# Substitutions in a nanobody modelled against a MoaD/ThiS family protein

The starting design was a 116-residue nanobody set against a MoaD/ThiS family protein from a Euryarchaeota archaeon. All structures and outcomes below were computed, and none was tested experimentally.

Target sequence: MGMNKLKFTLKLFASFREAFGNSSVEYEMPEGSTAGDLVEEVLTTFPSLERFRGHVVVTINKQSVSPEIKVEEGDEVSILPPVSGG

Starting nanobody, numbered sequentially rather than by an antibody scheme: EVQLQASGGGLVQAGGSLRLSCAASRSIDNILTDGWYRQAPGKQRELVASITGPGNPYYPDSVKGRFAISRDNAENTVYLQMNSLKPEDTAVYYCNTRVVNGSDFWGQGTQVTVSS

In CDR1, L32 lay against target F20, T45 and F46, and T33 against the last two. In CDR2, T52 met target F46, P54 met F20 and G21, and Y58 covered P47 and S48; framework L47 also touched P47. In CDR3, R98 hydrogen-bonded to target T44 and T45, while V100 and N101 rested on the strand residues Y27 and E28, respectively.

Each design was compared with the parent sequence, meaning the best found up to that point. All substitutions were in the nanobody.

## T52H + R98K

With T52H + R98K, the modelled interface deteriorated sharply. The nanobody could not be placed reliably, leaving its new contacts unknown. Histidine may have crowded target F46, or lysine may have failed to reproduce arginine's hydrogen bonds to T44 and T45.

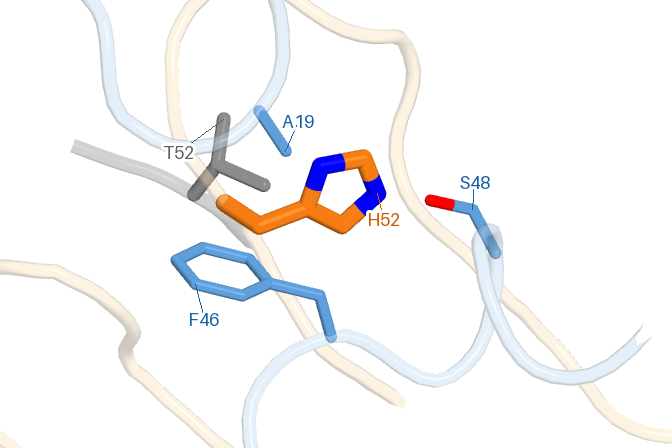
T52H laid onto the parent's pose near target A19, F46 and S48, with the old side chain gray, the new one orange and target residues blue. Dashes in these pictures mark polar contacts in a single prediction; the text counts only contacts that most of the models share.

## T52S + N101T

Predicted affinity was much lower for T52S + N101T, which also lacked a dependable pose. Serine removed a methyl group beside target F46, and threonine introduced branching beside E28. Either could have been responsible.

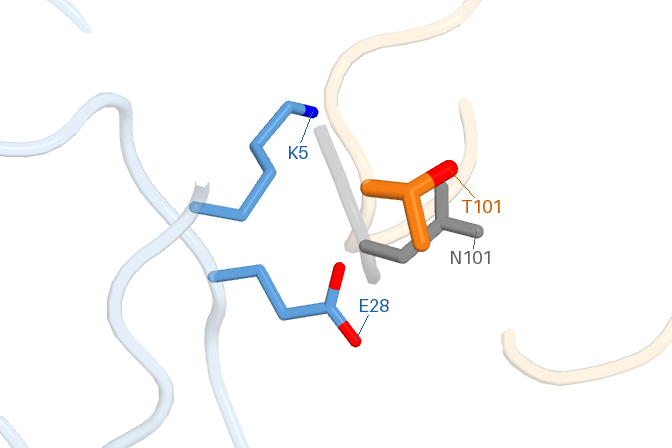
N101T with target K5 and E28.

## Y58F + V100R

Y58F + V100R lowered predicted affinity, and the binding geometry became uncertain. The ring that had covered target P47 and S48 lost its hydroxyl, while a long, charged side chain replaced the compact valine against Y27. Their effects could not be separated.

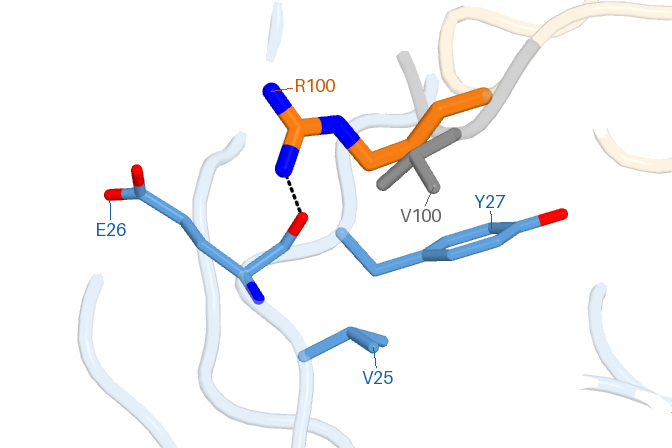
V100R with target V25, E26 and Y27.

## V100T + N101S

The modelled interface improved with V100T + N101S. Threonine, similar in shape to valine, kept the contact with target Y27, and its backbone now hydrogen-bonded to that of E28. S101 still lay against E28 and gained a backbone hydrogen bond to target K5. These small polar residues plausibly helped CDR3 settle along the strand, and both entered the parent sequence.

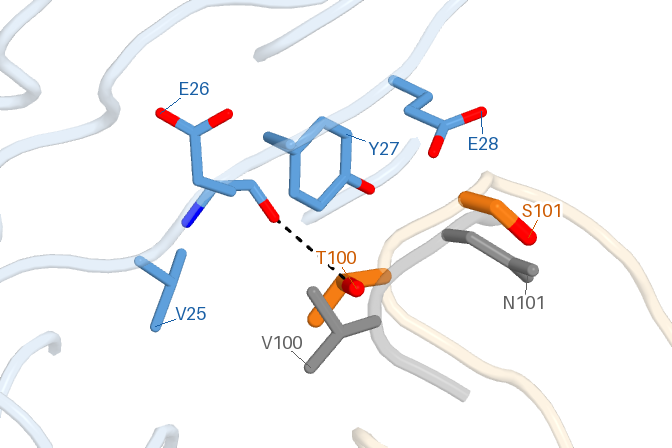
V100T + N101S with target V25, E26, Y27 and E28.

## S103E

S103E gave lower predicted affinity. Serine had grazed target K5, but glutamate made no lasting contact despite its complementary charge. Nanobody T100 also lost its packing against target Y27, suggesting that the loop had shifted.

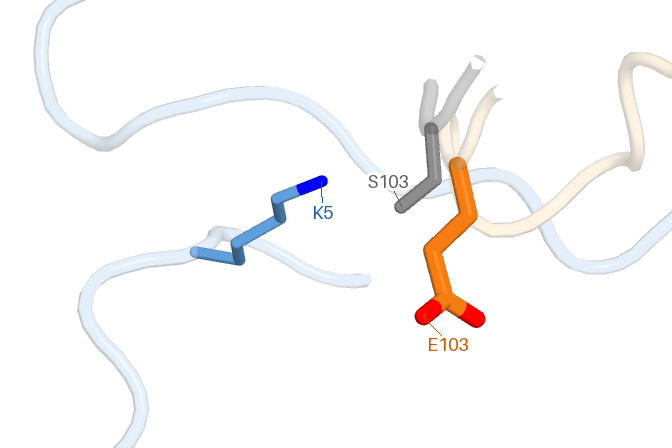
S103E with target K5.

## T33S + D104S

After T33S + D104S, the modelled interface deteriorated severely and no reliable arrangement emerged. T33 had lain against target T45 and F46, so its methyl group may have mattered. D104 had no persistent target contact, but could have supported the shape of CDR3.

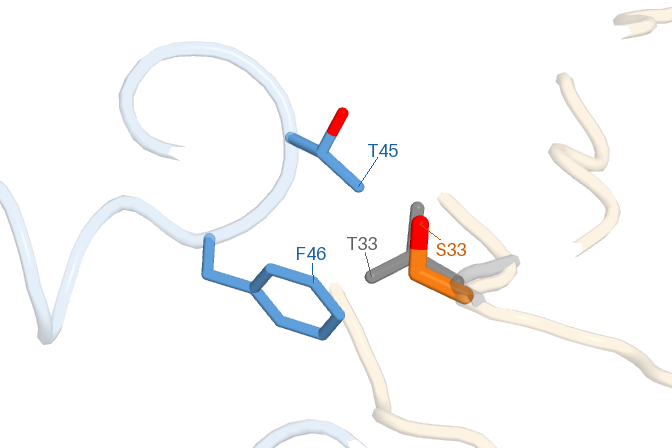
T33S laid onto the parent's pose near target T45 and F46.

## Y58G

Y58G alone sharply reduced predicted affinity and left the nanobody's placement unresolved. Glycine removed the ring resting on target P47 and made the backbone more flexible. Aromatic rings stack well against proline, so the lost packing was a likely cause.

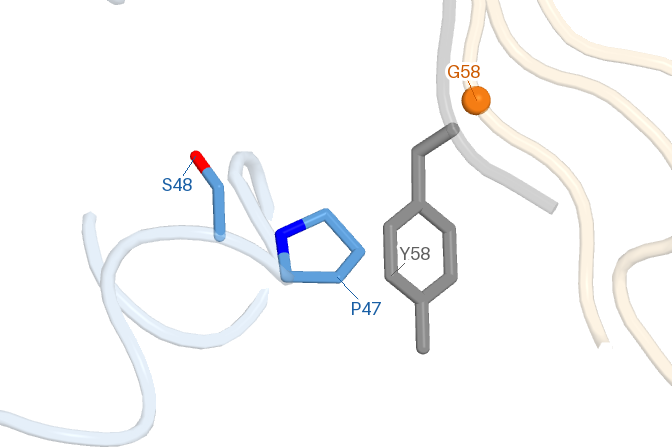
Y58G with target P47 and S48.

## L32P + S50A + T52S + Y58F

Predicted affinity fell steeply with L32P + S50A + T52S + Y58F, and no trustworthy pose remained. L32 had nestled among target F20, Y27, T45 and F46, a largely hydrophobic patch that the shorter, rigid proline might fill poorly. The other substitutions trimmed side chains near target F46 and P47, so no single cause could be assigned.

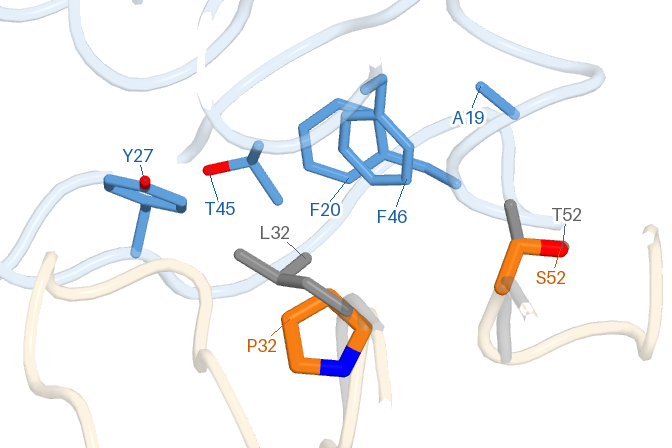
L32P and T52S laid onto the parent's pose near target A19, F20, Y27, T45 and F46.

## T100I + S101V

T100I + S101V made the modelled interface deteriorate. I100 met target V25 instead of Y27, V101 only brushed E28, and the backbone hydrogen bonds to E28 and K5 disappeared. The more hydrophobic pair apparently displaced the loop from its position along the strand.

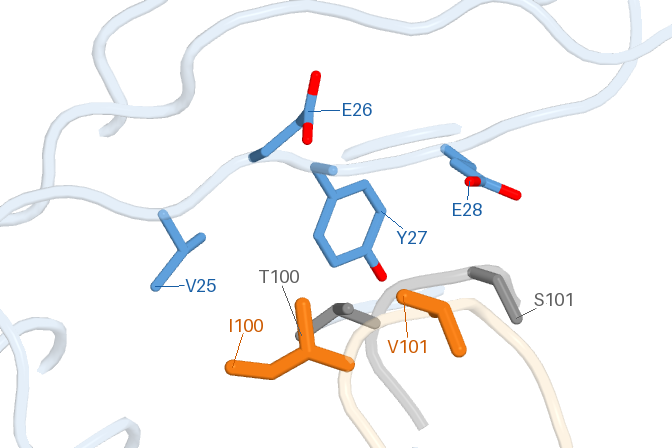
T100I + S101V with target V25, E26, Y27 and E28.

## L32F + T52H + S101R + G102E

For L32F + T52H + S101R + G102E, predicted affinity was far lower and the complex was poorly defined. Every substitution added bulk at or near the interface. Charge repulsion was also possible, with R101 near target K5 and E102 near target E28 and E41.

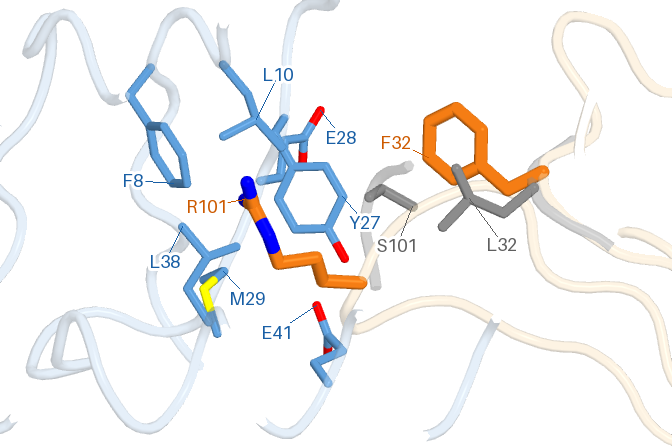
L32F and S101R laid onto the parent's pose near target F8, L10, Y27, E28, M29, L38 and E41.

## T52L + S101Y

The modelled interface deteriorated greatly with T52L + S101Y, which yielded no convincing pose. Leucine may have been too large beside target F46, or tyrosine too large beside K5 and E28. The parent sequence still carried only V100T + N101S.

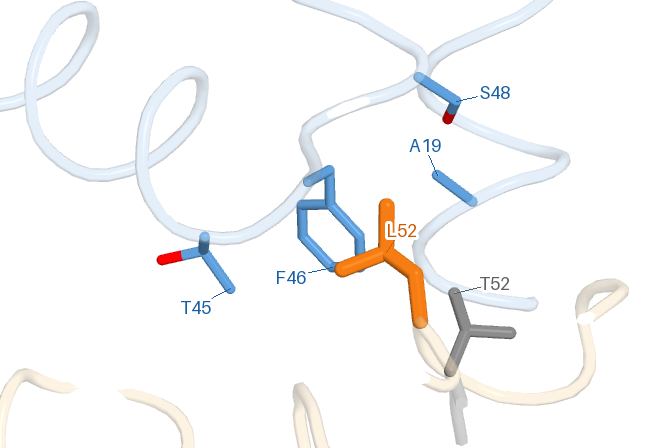
T52L laid onto the parent's pose near target A19, T45, F46 and S48.

## G102S

G102S raised predicted affinity. Glycine had made only glancing contact with target E28 and E41, whereas serine hydrogen-bonded to the E28 backbone and to E41. A small hydroxyl-bearing side chain appeared to suit this acidic spot, and the substitution was retained.

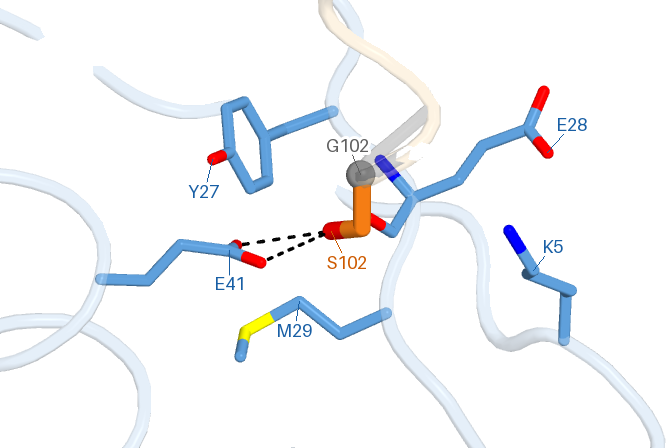
G102S with target K5, Y27, E28, M29 and E41.

## Y58W + S102N

With Y58W + S102N, the modelled interface improved. Tryptophan's broader ring covered target S48 as well as P47. Asparagine, however, traded serine's hydrogen bonds for light contacts with target K5, E28, M29, P30 and E41, and nanobody S101 stopped packing against E28. The larger ring may have outweighed these losses, although it was not tested alone. Both substitutions were carried forward.

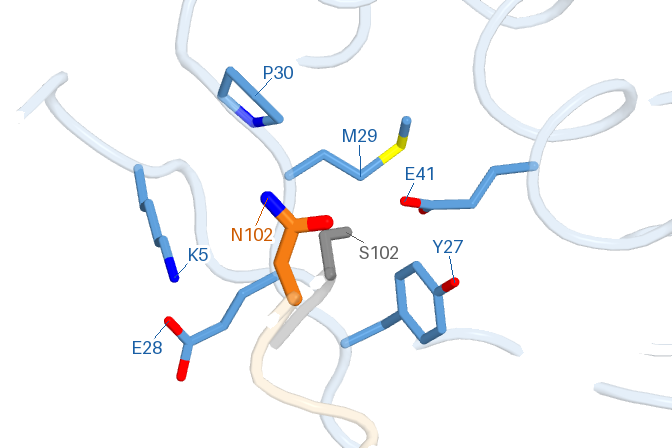
S102N with target K5, Y27, E28, M29, P30 and E41.

## N102Q

Predicted affinity dropped markedly with N102Q. Yet glutamine, one methylene longer, replaced asparagine's light contacts with packing and hydrogen bonds to target Y27 and E41. The contacts did not explain this outcome.

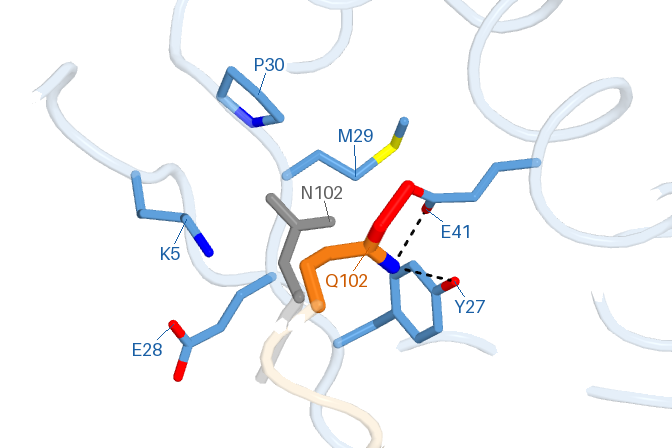
N102Q with target K5, Y27, E28, M29, P30 and E41.

## N30G + T33A + N56D + V99T

N30G + T33A + N56D + V99T gave higher predicted affinity and became the parent sequence. Positions 30 and 99 remained without persistent target contacts, and position 56 still skimmed target E18. A33 gave up the contact with target F46 and only grazed T45.

The gains lay elsewhere: L32 regained packing against target Y27, R98 recovered its hydrogen bond to T44, and T100 reached V25. This suggested a reseating of the loops, attributable to no one substitution.

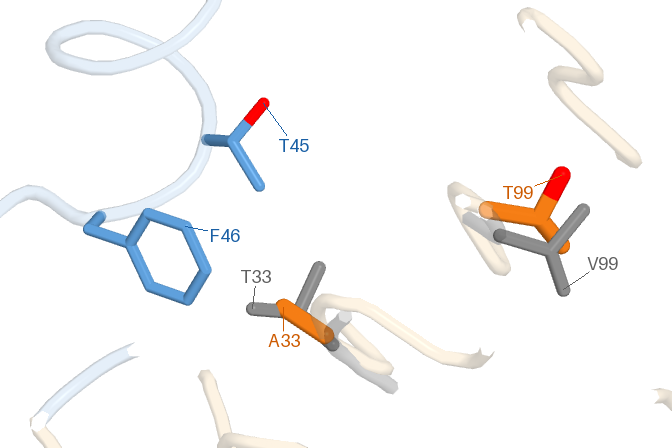
T33A and V99T with target T45 and F46.

## A33S + D56N + W58Y + N102T

The modelled interface deteriorated substantially with A33S + D56N + W58Y + N102T. S33 gained a hydrogen bond to the target T45 backbone, and N56 stayed near E18. T102 moved from target E28 to Y27, M29 and E41, while S101 regained E28. However, Y58 no longer covered target S48, P54 lost A19, R98 lost its bond to T44, and T100 lost V25. These scattered losses probably outweighed the gains.

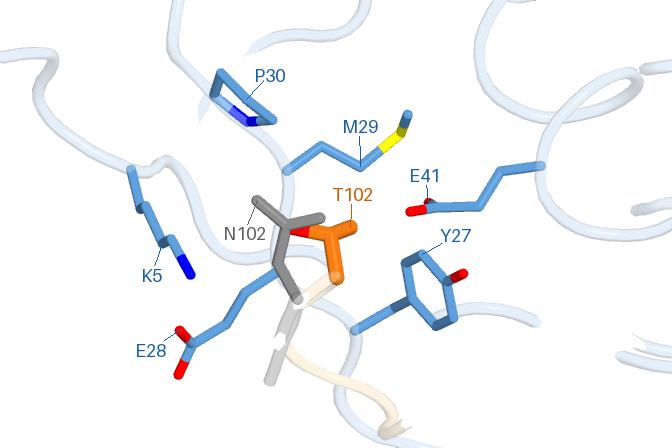
N102T with target K5, Y27, E28, M29, P30 and E41.

## The resulting nanobody

The best design carried N30G + T33A + N56D + Y58W + V99T + V100T + N101S + G102N. Its interface was modelled with confidence, and its predicted affinity was far higher than at the start.

Final sequence: EVQLQASGGGLVQAGGSLRLSCAASRSIDGILADGWYRQAPGKQRELVASITGPGDPWYPDSVKGRFAISRDNAENTVYLQMNSLKPEDTAVYYCNTRTTSNSDFWGQGTQVTVSS

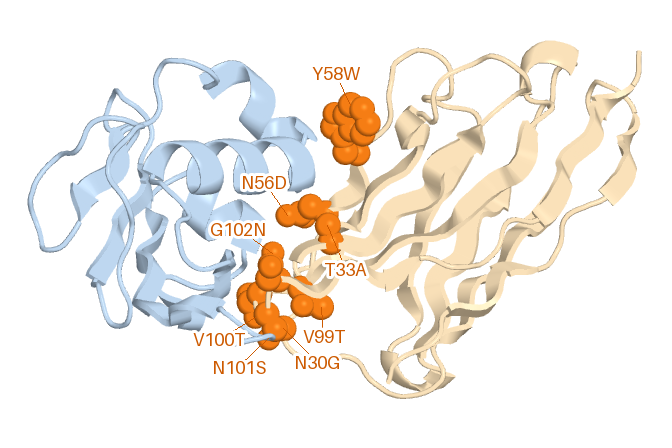
The final complex, with the target pale blue, the nanobody pale orange and side chains differing from the start as orange spheres.

## What the predictions favored

On the helical side of the site, the predictions favored hydrophobic L32 among target F20, Y27, T45 and F46, compact T52 against F46, and P54 over A19, F20 and G21. Target P47 was best served by L47 and a large aromatic residue at nanobody position 58, with tryptophan also reaching S48. R98 supplied hydrogen bonds to target T44 and T45.

Along the strands, small polar residues were preferred: T100 against target V25 and Y27 with a backbone bond to E28, S101 bonded to K5, and serine or asparagine at position 102 beside E28.

The clearest substitutions to avoid, each tested alone, were Y58G, N102Q and S103E. Designs that replaced L32, T52 or R98, or put bulky residues at positions 100 and 101, also fared poorly, though always with several substitutions at once. New hydrogen bonds did not by themselves ensure higher predicted affinity.